The target is an anti-sigma factor antagonist from Pseudonocardiaceae.

Target sequence: MRPGRVGTRGGVKPVEVVWADGYTVHVAVAGELNLATGDVVLRKLSSLVDRGYVHLVIDASKVSFCDSSGLGALLRARARASAVAGDLTIRSASPQLRRVLEIAGIQKLLLS

Starting minibinder sequence: SVVEEELEQLMRNYEGFRKLRLWAEQNPEHARVFEESQRAAINADTDEEAARVFLEEVERRNPEFYRKLVEEIRRLLRQ

This is the structural model for those sequences.
């Protein structure tokens, strides 16, 4: 392990690309999804869409908490992908996230 | 560097980078290098890091394509 890189040891990334092929990217989202981390997630997903990965497939199985700001970030990322004829789908959702999506009435919009 | 900043400018919107990618796809070897270099940069923390890693990987993989890529980045920015 090389200790010199700031950010890699001191924090868990809320969003990380697992793999990519063609126009599709598989992204893991983890931890709490709130105002601060939601902004990080939205920026990363938007950048991926801008670079041509218009089909965003999200593994959110390790999301431990999600509030309205976090949910908004996912919806805005989906809107960005949709604007260029792409999409965002959540392949796996933690029980906590699934409950939030169901309470908000948008599980059919995001869950595949 | 200047080229890194220029690429960052293209990366700020879908149309700029899409045109660059489509241009690279006109040649299968250039397309492979572009895609592999894009993957190498995919988990960068910032757009600055993404641009730097991408350009370093293109240059390492195919120096002739790198020079053409720099010219195309600049051409697209002049539009």
């Amino acid at each position: 392990m090389r200790p010199g890189r700031v950010g890699t040891r001191g924090g868990v990334k809320p969003v990380e690309v697992v793999w990519a092929d063609g126009y599709t990217v598989h992204v893991a989202v983890a931890g709490e999804l709130n105002l601060a981390t939601g902004d990080v997630v939205l920026r990363k997903l938007s950048s991926l869409v801008d670079r041509g990965y218009v089909h965003l497939v999200i593994d959110a199985s390790k999301v431990s908490f999600c509030d309205s700001s976090g949910l908004g970030a996912l919806l805005r990322a989906r809107a960005r992908a949709s604007a260029v004829a792409g999409d965002l789908t959540i392949r796996s959702a933690s029980p906590q996230l699934r409950r939030v999506l169901e309470i908000a009435g948008i599980q059919k919009l995001l869950l595949s | 560097s200047v080229v890194e900043e220029e690429l960052e400018q293209l990366m700020r919107n879908y149309e700029g980078f899409r045109k660059l990618r489509l241009w690279a796809e006109q040649n299968p070897e250039h397309a492979r290098v572009f895609e592999e270099s894009q993957r190498a940069a995919i988990n960068a923390d910032t757009d600055e890091e993404a641009a730097r890693v991408f350009l370093e990987e293109v240059e390492r993989r195919n120096p002739e394509f790198y020079r053409k890529l720099v010219e195309e980045i600049r051409r697209l920015l002049r539009q």

All structures and binding changes here are computed predictions, not measurements.

The first variant makes the binder swaps F17Y, R21Y, A41D and E49Y. Phe17 rests against target Arg51, which Ala41 only grazes. Arg21 hydrogen-bonds to the target's Gly22 backbone and leans on its Tyr23, while Glu49 has no stable partner. Predicted affinity decreases sharply. The binder can no longer be placed reliably, so the new contacts are unknown and no single swap can be blamed.

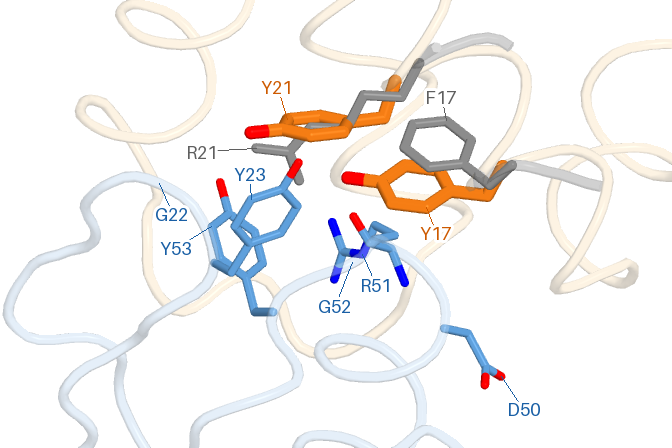
R21Y and F17Y, overlaid on the earlier pose near target Gly22, Tyr23 and Arg51, with old side chains gray, new ones orange and target residues blue. In every panel, a dashed line is a polar contact in that particular model; some don't hold up in repeat predictions, and the text doesn't count them.

The starting sequence remains the working design and next receives Q38F and N43S. Gln38 hydrogen-bonds to the target's Arg51 backbone and touches its Tyr53; Asn43 lies against target Val17 and bonds to its backbone. The pair is predicted to be very harmful, with no dependable binding pose. Phenylalanine cannot replace an amide's hydrogen bond, and serine may be too short to do so.

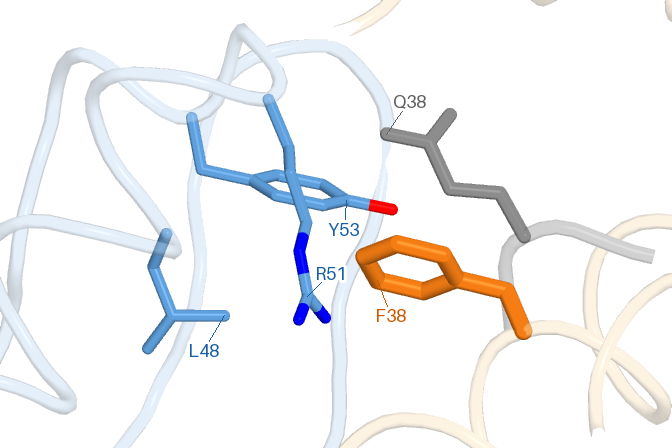
Q38F beside target Leu48, Arg51 and Tyr53.

V3I and Y14P alter Val3, which has no regular target contact, and Tyr14, which lies across target Asp50, Gly52, Val54 and Val84. The swaps are predicted to be harmless, but bring no gain and are not kept. Proline reaches only Val84, binder Asn43 leaves target Val17, and binder Ile42 leaves target Leu48. The contacts do not explain why these losses are tolerated.

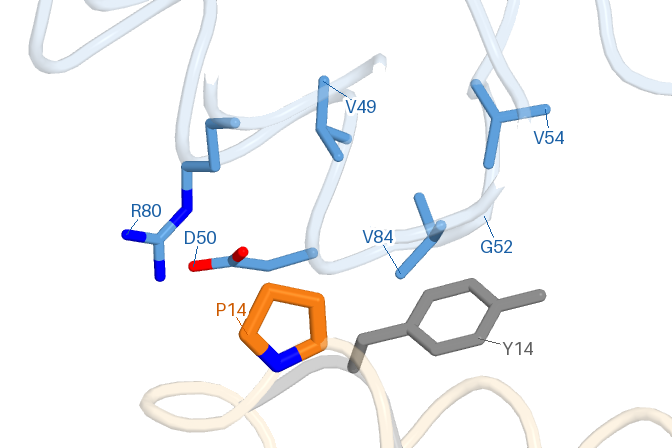
Y14P among target Asp50, Gly52, Val54 and Val84.

Q38F returns with R21L, replacing the side chains that bond to the target backbone at Arg51 and Gly22, respectively. Predicted binding is much weaker, and no clear pose emerges. Losing these polar anchors is a plausible cause, although Q38F has not been tested alone.

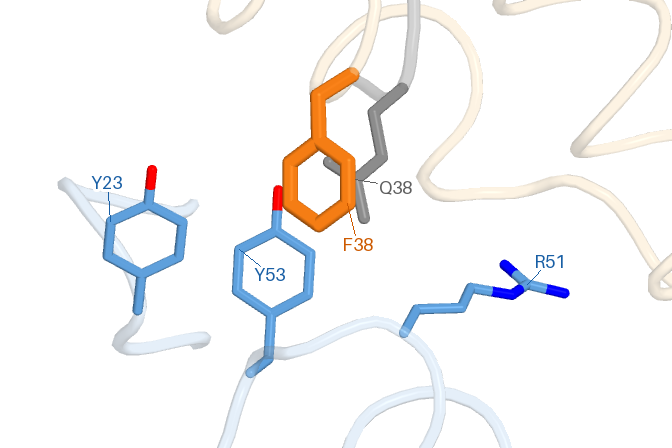
Q38F with target Tyr23, Arg51 and Tyr53.

Q9K changes a glutamine in the binder's first helix that makes no lasting contact with the target. This swap is predicted to boost binding greatly, and it enters the working design. Lys9 has no lasting contact either, so the gain lacks a direct explanation; an effect on the helix or on overall charge is possible.

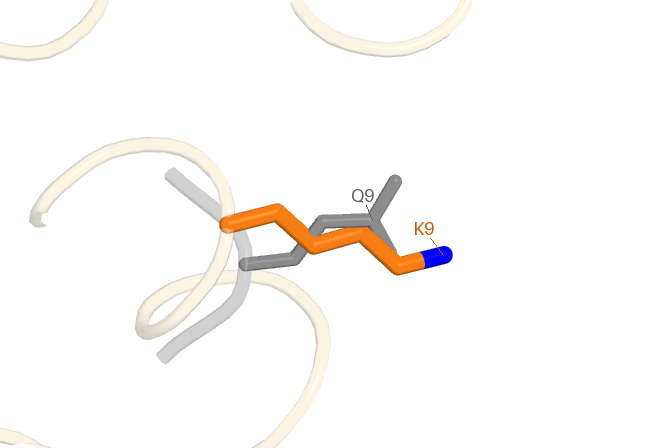
Q9K, with no target residue near enough to draw.

The next variant combines L7A, E8L, Q38N and L76I. Of the old residues, only Gln38 in the third helix engages the target, at the Arg51 backbone and Tyr53. Predicted affinity increases, and all four swaps are kept. Asn38 hydrogen-bonds to both the backbone and side chain of Arg51, and binder Asp47 gains a bond to target Ser47, while binder Tyr14 slips off target Gly52. The shorter amide may fit Arg51 better, though the other swaps could share the credit.

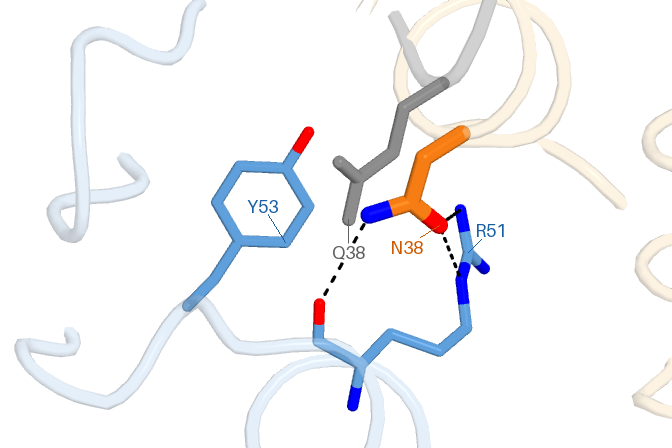
Q38N next to target Arg51 and Tyr53.

Y14L replaces the second-helix tyrosine that covers target Asp50, Val54 and Val84. It is expected to hurt badly and is dropped. Leucine retains only Val84, and despite new hydrogen bonds from binder Arg21 and Glu25, the binder's Asn43 and Asp45 lose target Val17 and Lys13. The broad ring may help seat this working design, but proline was tolerated in the starting background, so tyrosine is not universally required.

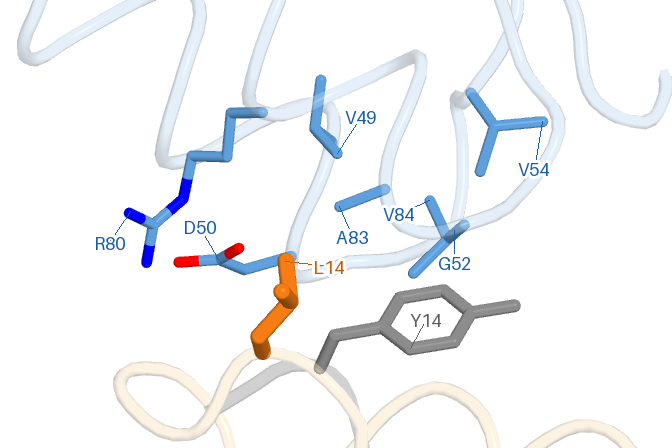
Y14L facing target Asp50, Val54 and Val84.

F17M and A50F both lie by target Arg51, which Phe17 presses against and Ala50 just brushes. Together they are predicted to diminish binding steeply, and neither is retained. Both new side chains contact Arg51, but binder Asn38 loses its bond to that residue's backbone and gains one to target Tyr53. Repacking around the arginine may disturb a favorable polar fit.

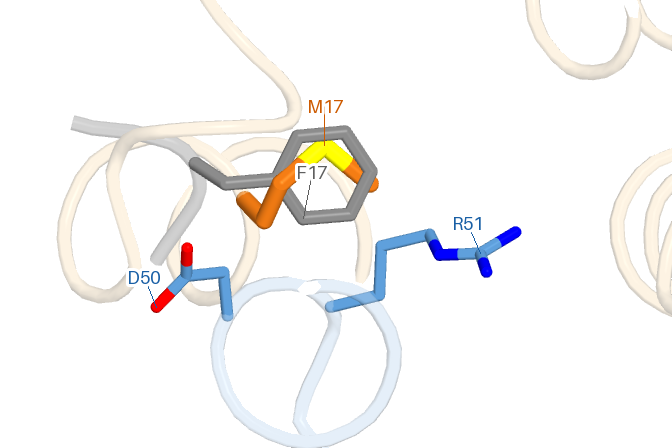
F17M near target Asp50 and Arg51.

Y14R and D47N replace the ring lying on target Asp50, Val54 and Val84 and the aspartate bonded to target Ser47. Predicted binding is far weaker, so the working design stands. Arg14 keeps Val84 but sits against target Arg80, while Asn47 bonds to Ser47 and Asp50. Binder Asn43 and Asp45 again lose their partners. Repulsion between the arginines is a likely contributor.

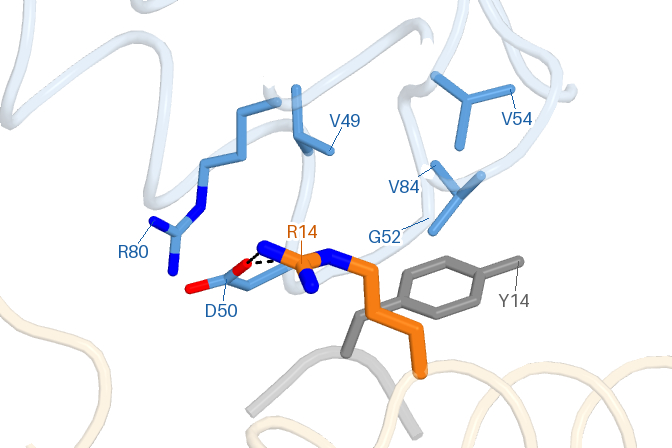
Y14R with target Asp50, Val54, Arg80 and Val84.

E35K and V53I fall in the binder's third and fourth helices, at positions with no consistent target contact. The pair is expected to help and joins the working design. Neither new residue engages the target, leaving the cause uncertain. Glu35 lay near target Asp21 in the starting design, so reversing its charge might improve longer-range electrostatics.

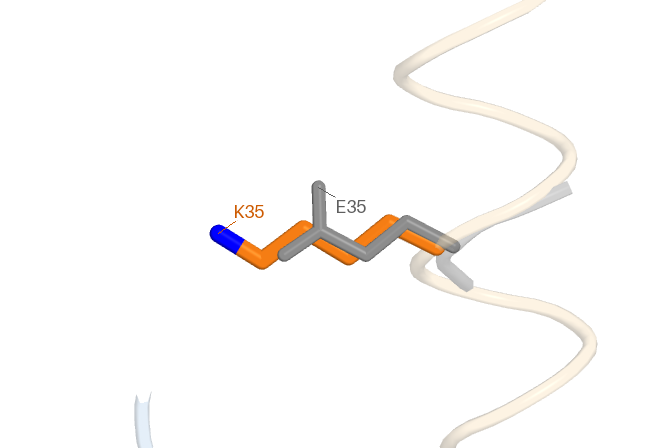
E35K, with no target residue within drawing range.

N43L replaces the loop asparagine that touches target Val17 and hydrogen-bonds to its backbone. The swap is predicted to be harmful and is set aside. Leu43 finds no stable contact. Because it is tested alone, it suggests that this stretch of target strand favors a hydrogen-bonding partner over a hydrophobic group of similar size.

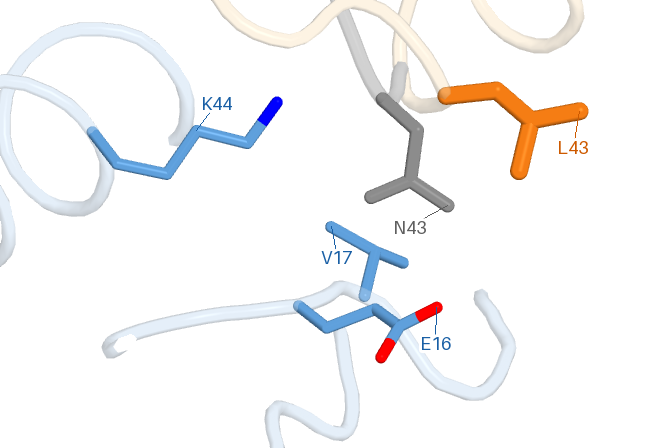
N43L beside target Glu16, Val17 and Lys44.

N13R and A44Y change two binder loop residues: Asn13 grazes target Asp50, and the Ala44 backbone hydrogen-bonds to target Lys44. Predicted affinity decreases greatly, and the variant, which has no reliable pose, is discarded. A bulky tyrosine might distort the loop that meets Lys44, though the arginine could also be responsible.

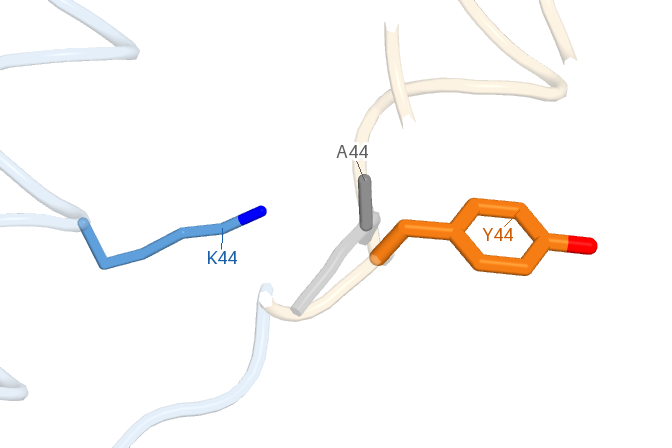
A44Y alongside target Lys44.

N38Y puts a ring in place of the amide that bonds to the backbone and side chain of target Arg51. It is predicted to be severely harmful, and Asn38 stays. The complex has no trustworthy arrangement. Together with the Q38F variants, this suggests that an aromatic side chain is too large or has the wrong bonding geometry here.

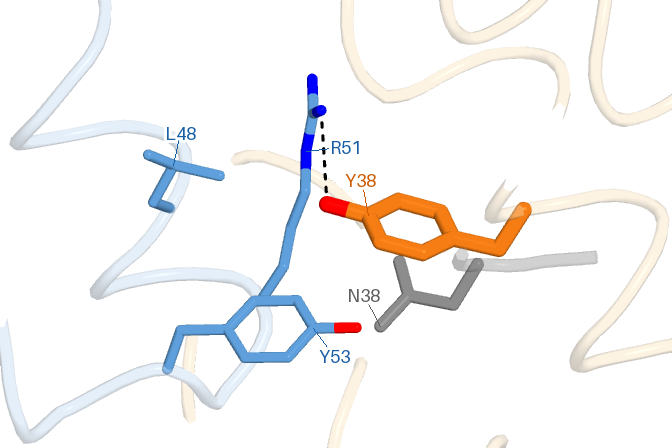
N38Y near target Leu48, Arg51 and Tyr53.

Another variant carries N13Q, R39M, I42M and N43L. Asn13 skims target Asp50, and Arg39 skims target Trp19, Ala20 and Tyr53. Ile42 nestles among target Val17, Leu48 and Tyr53, while Asn43 bonds to the Val17 backbone. The set is expected to hurt considerably and is not adopted. Gln13 and Met39 remain marginal, Met42 keeps isoleucine's contacts and adds Ala20, and Leu43 again disengages. N43L probably explains part of the loss, but its smaller effect alone suggests the other swaps contribute.

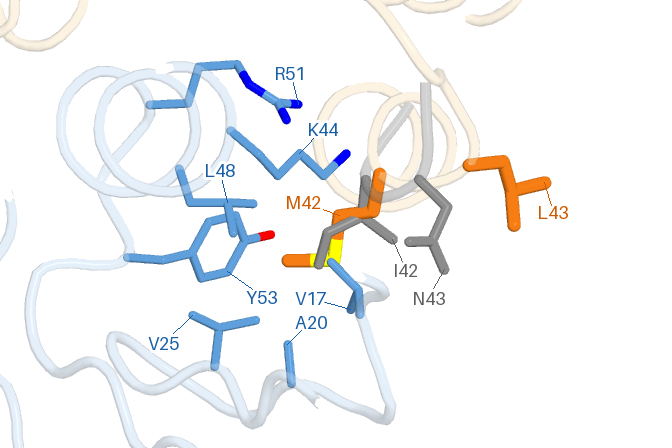
I42M and N43L among target Val17, Ala20, Lys44, Leu48 and Tyr53.

M11R, Y14G, I42L and D47K all alter contacting residues. Met11 rests on target Arg51, Tyr14 on the patch around target Val54, and Ile42 on the patch around target Leu48; Asp47 bonds to target Ser47. Predicted binding is much weaker, with no credible pose, and the working design is unchanged. Positive charge near Arg51 and a flexible glycine in a helix are both plausible liabilities.

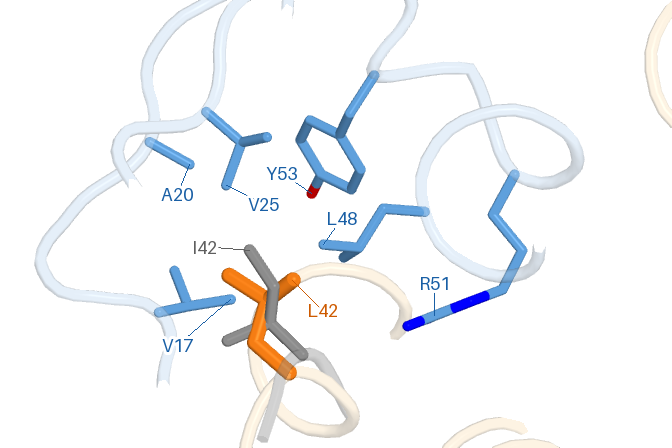
I42L, overlaid on the earlier pose near target Val17, Leu48 and Tyr53.

Y14A and F17V shrink the second-helix rings, of which Tyr14 meets target Asp50, Val54 and Val84 and Phe17 meets target Arg51. The pair is predicted to diminish binding heavily and is left behind. No definite pose is found, perhaps because the smaller side chains leave this helix too little surface to offer the target.

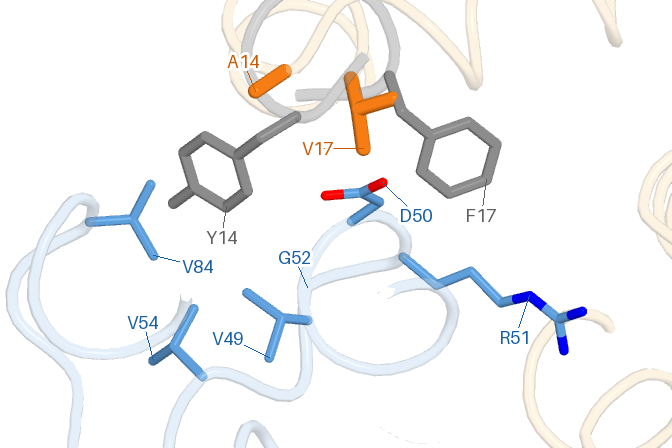
Y14A and F17V opposite target Asp50, Arg51, Val54 and Val84.

F17I and N38Q change the ring that leans on target Arg51 and the amide that bonds to it. Predicted affinity decreases markedly, and neither swap is kept. Ile17 still touches Arg51, and Gln38 bonds to its backbone but not its side chain. Binder Tyr14 and Arg21 recover some starting contacts, apparently without compensating. This fits a preference for the shorter amide, although losing the ring may matter too.

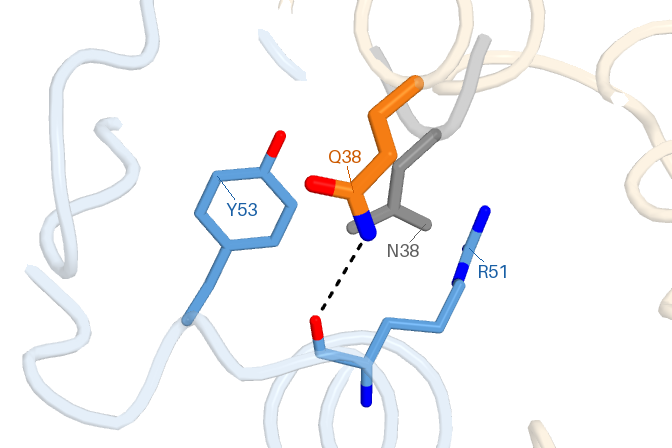
N38Q with target Arg51 and Tyr53.

The best design overall carries L7A, E8L, Q9K, E35K, Q38N, V53I and L76I. Its predicted binding is far stronger than the starting design's, and its interface is modelled with confidence.

Final sequence: SVVEEEALKLMRNYEGFRKLRLWAEQNPEHARVFKESNRAAINADTDEEAARIFLEEVERRNPEFYRKLVEEIRRILRQ

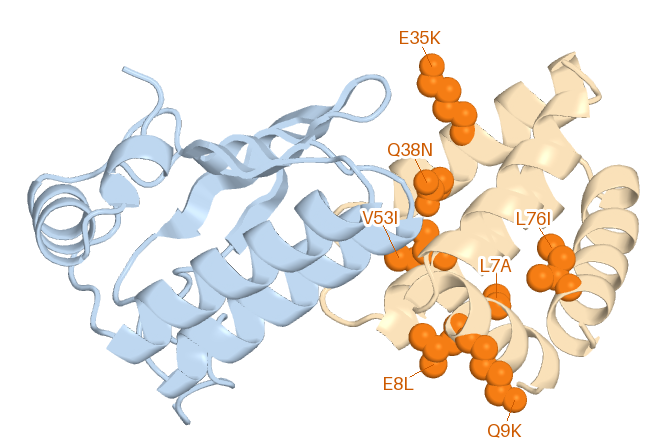
The final complex, with the target pale blue, the binder pale orange and side chains that differ from the start as orange spheres.

For this target, the predictions favor a binder that surrounds Arg51, with binder Met11 and Phe17 providing nonpolar surface and a short amide at position 38 bonding to the arginine's backbone and side chain. In the improved background, they favor binder Tyr14 spread over target Asp50, Val54 and Val84. The binder's loop supplies hydrophobic Ile42 for target Val17, Leu48 and Tyr53, polar Asn43 for the Val17 backbone, and main-chain hydrogen bonds for target Lys44. Binder Asp45 and Asp47 add a salt bridge to target Lys13 and a hydrogen bond to target Ser47.

The predictions disfavor aromatic rings at binder position 38 and leucine at 14 or 43. Less certainly, because the evidence comes from combined swaps, they disfavor replacing Phe17, adding bulk at 44 or 50, and placing positive charge against target Arg51 or Arg80. Away from the contact surface, they favor lysine at binder position 9 and possibly 35, so positions that do not touch the target also deserve testing.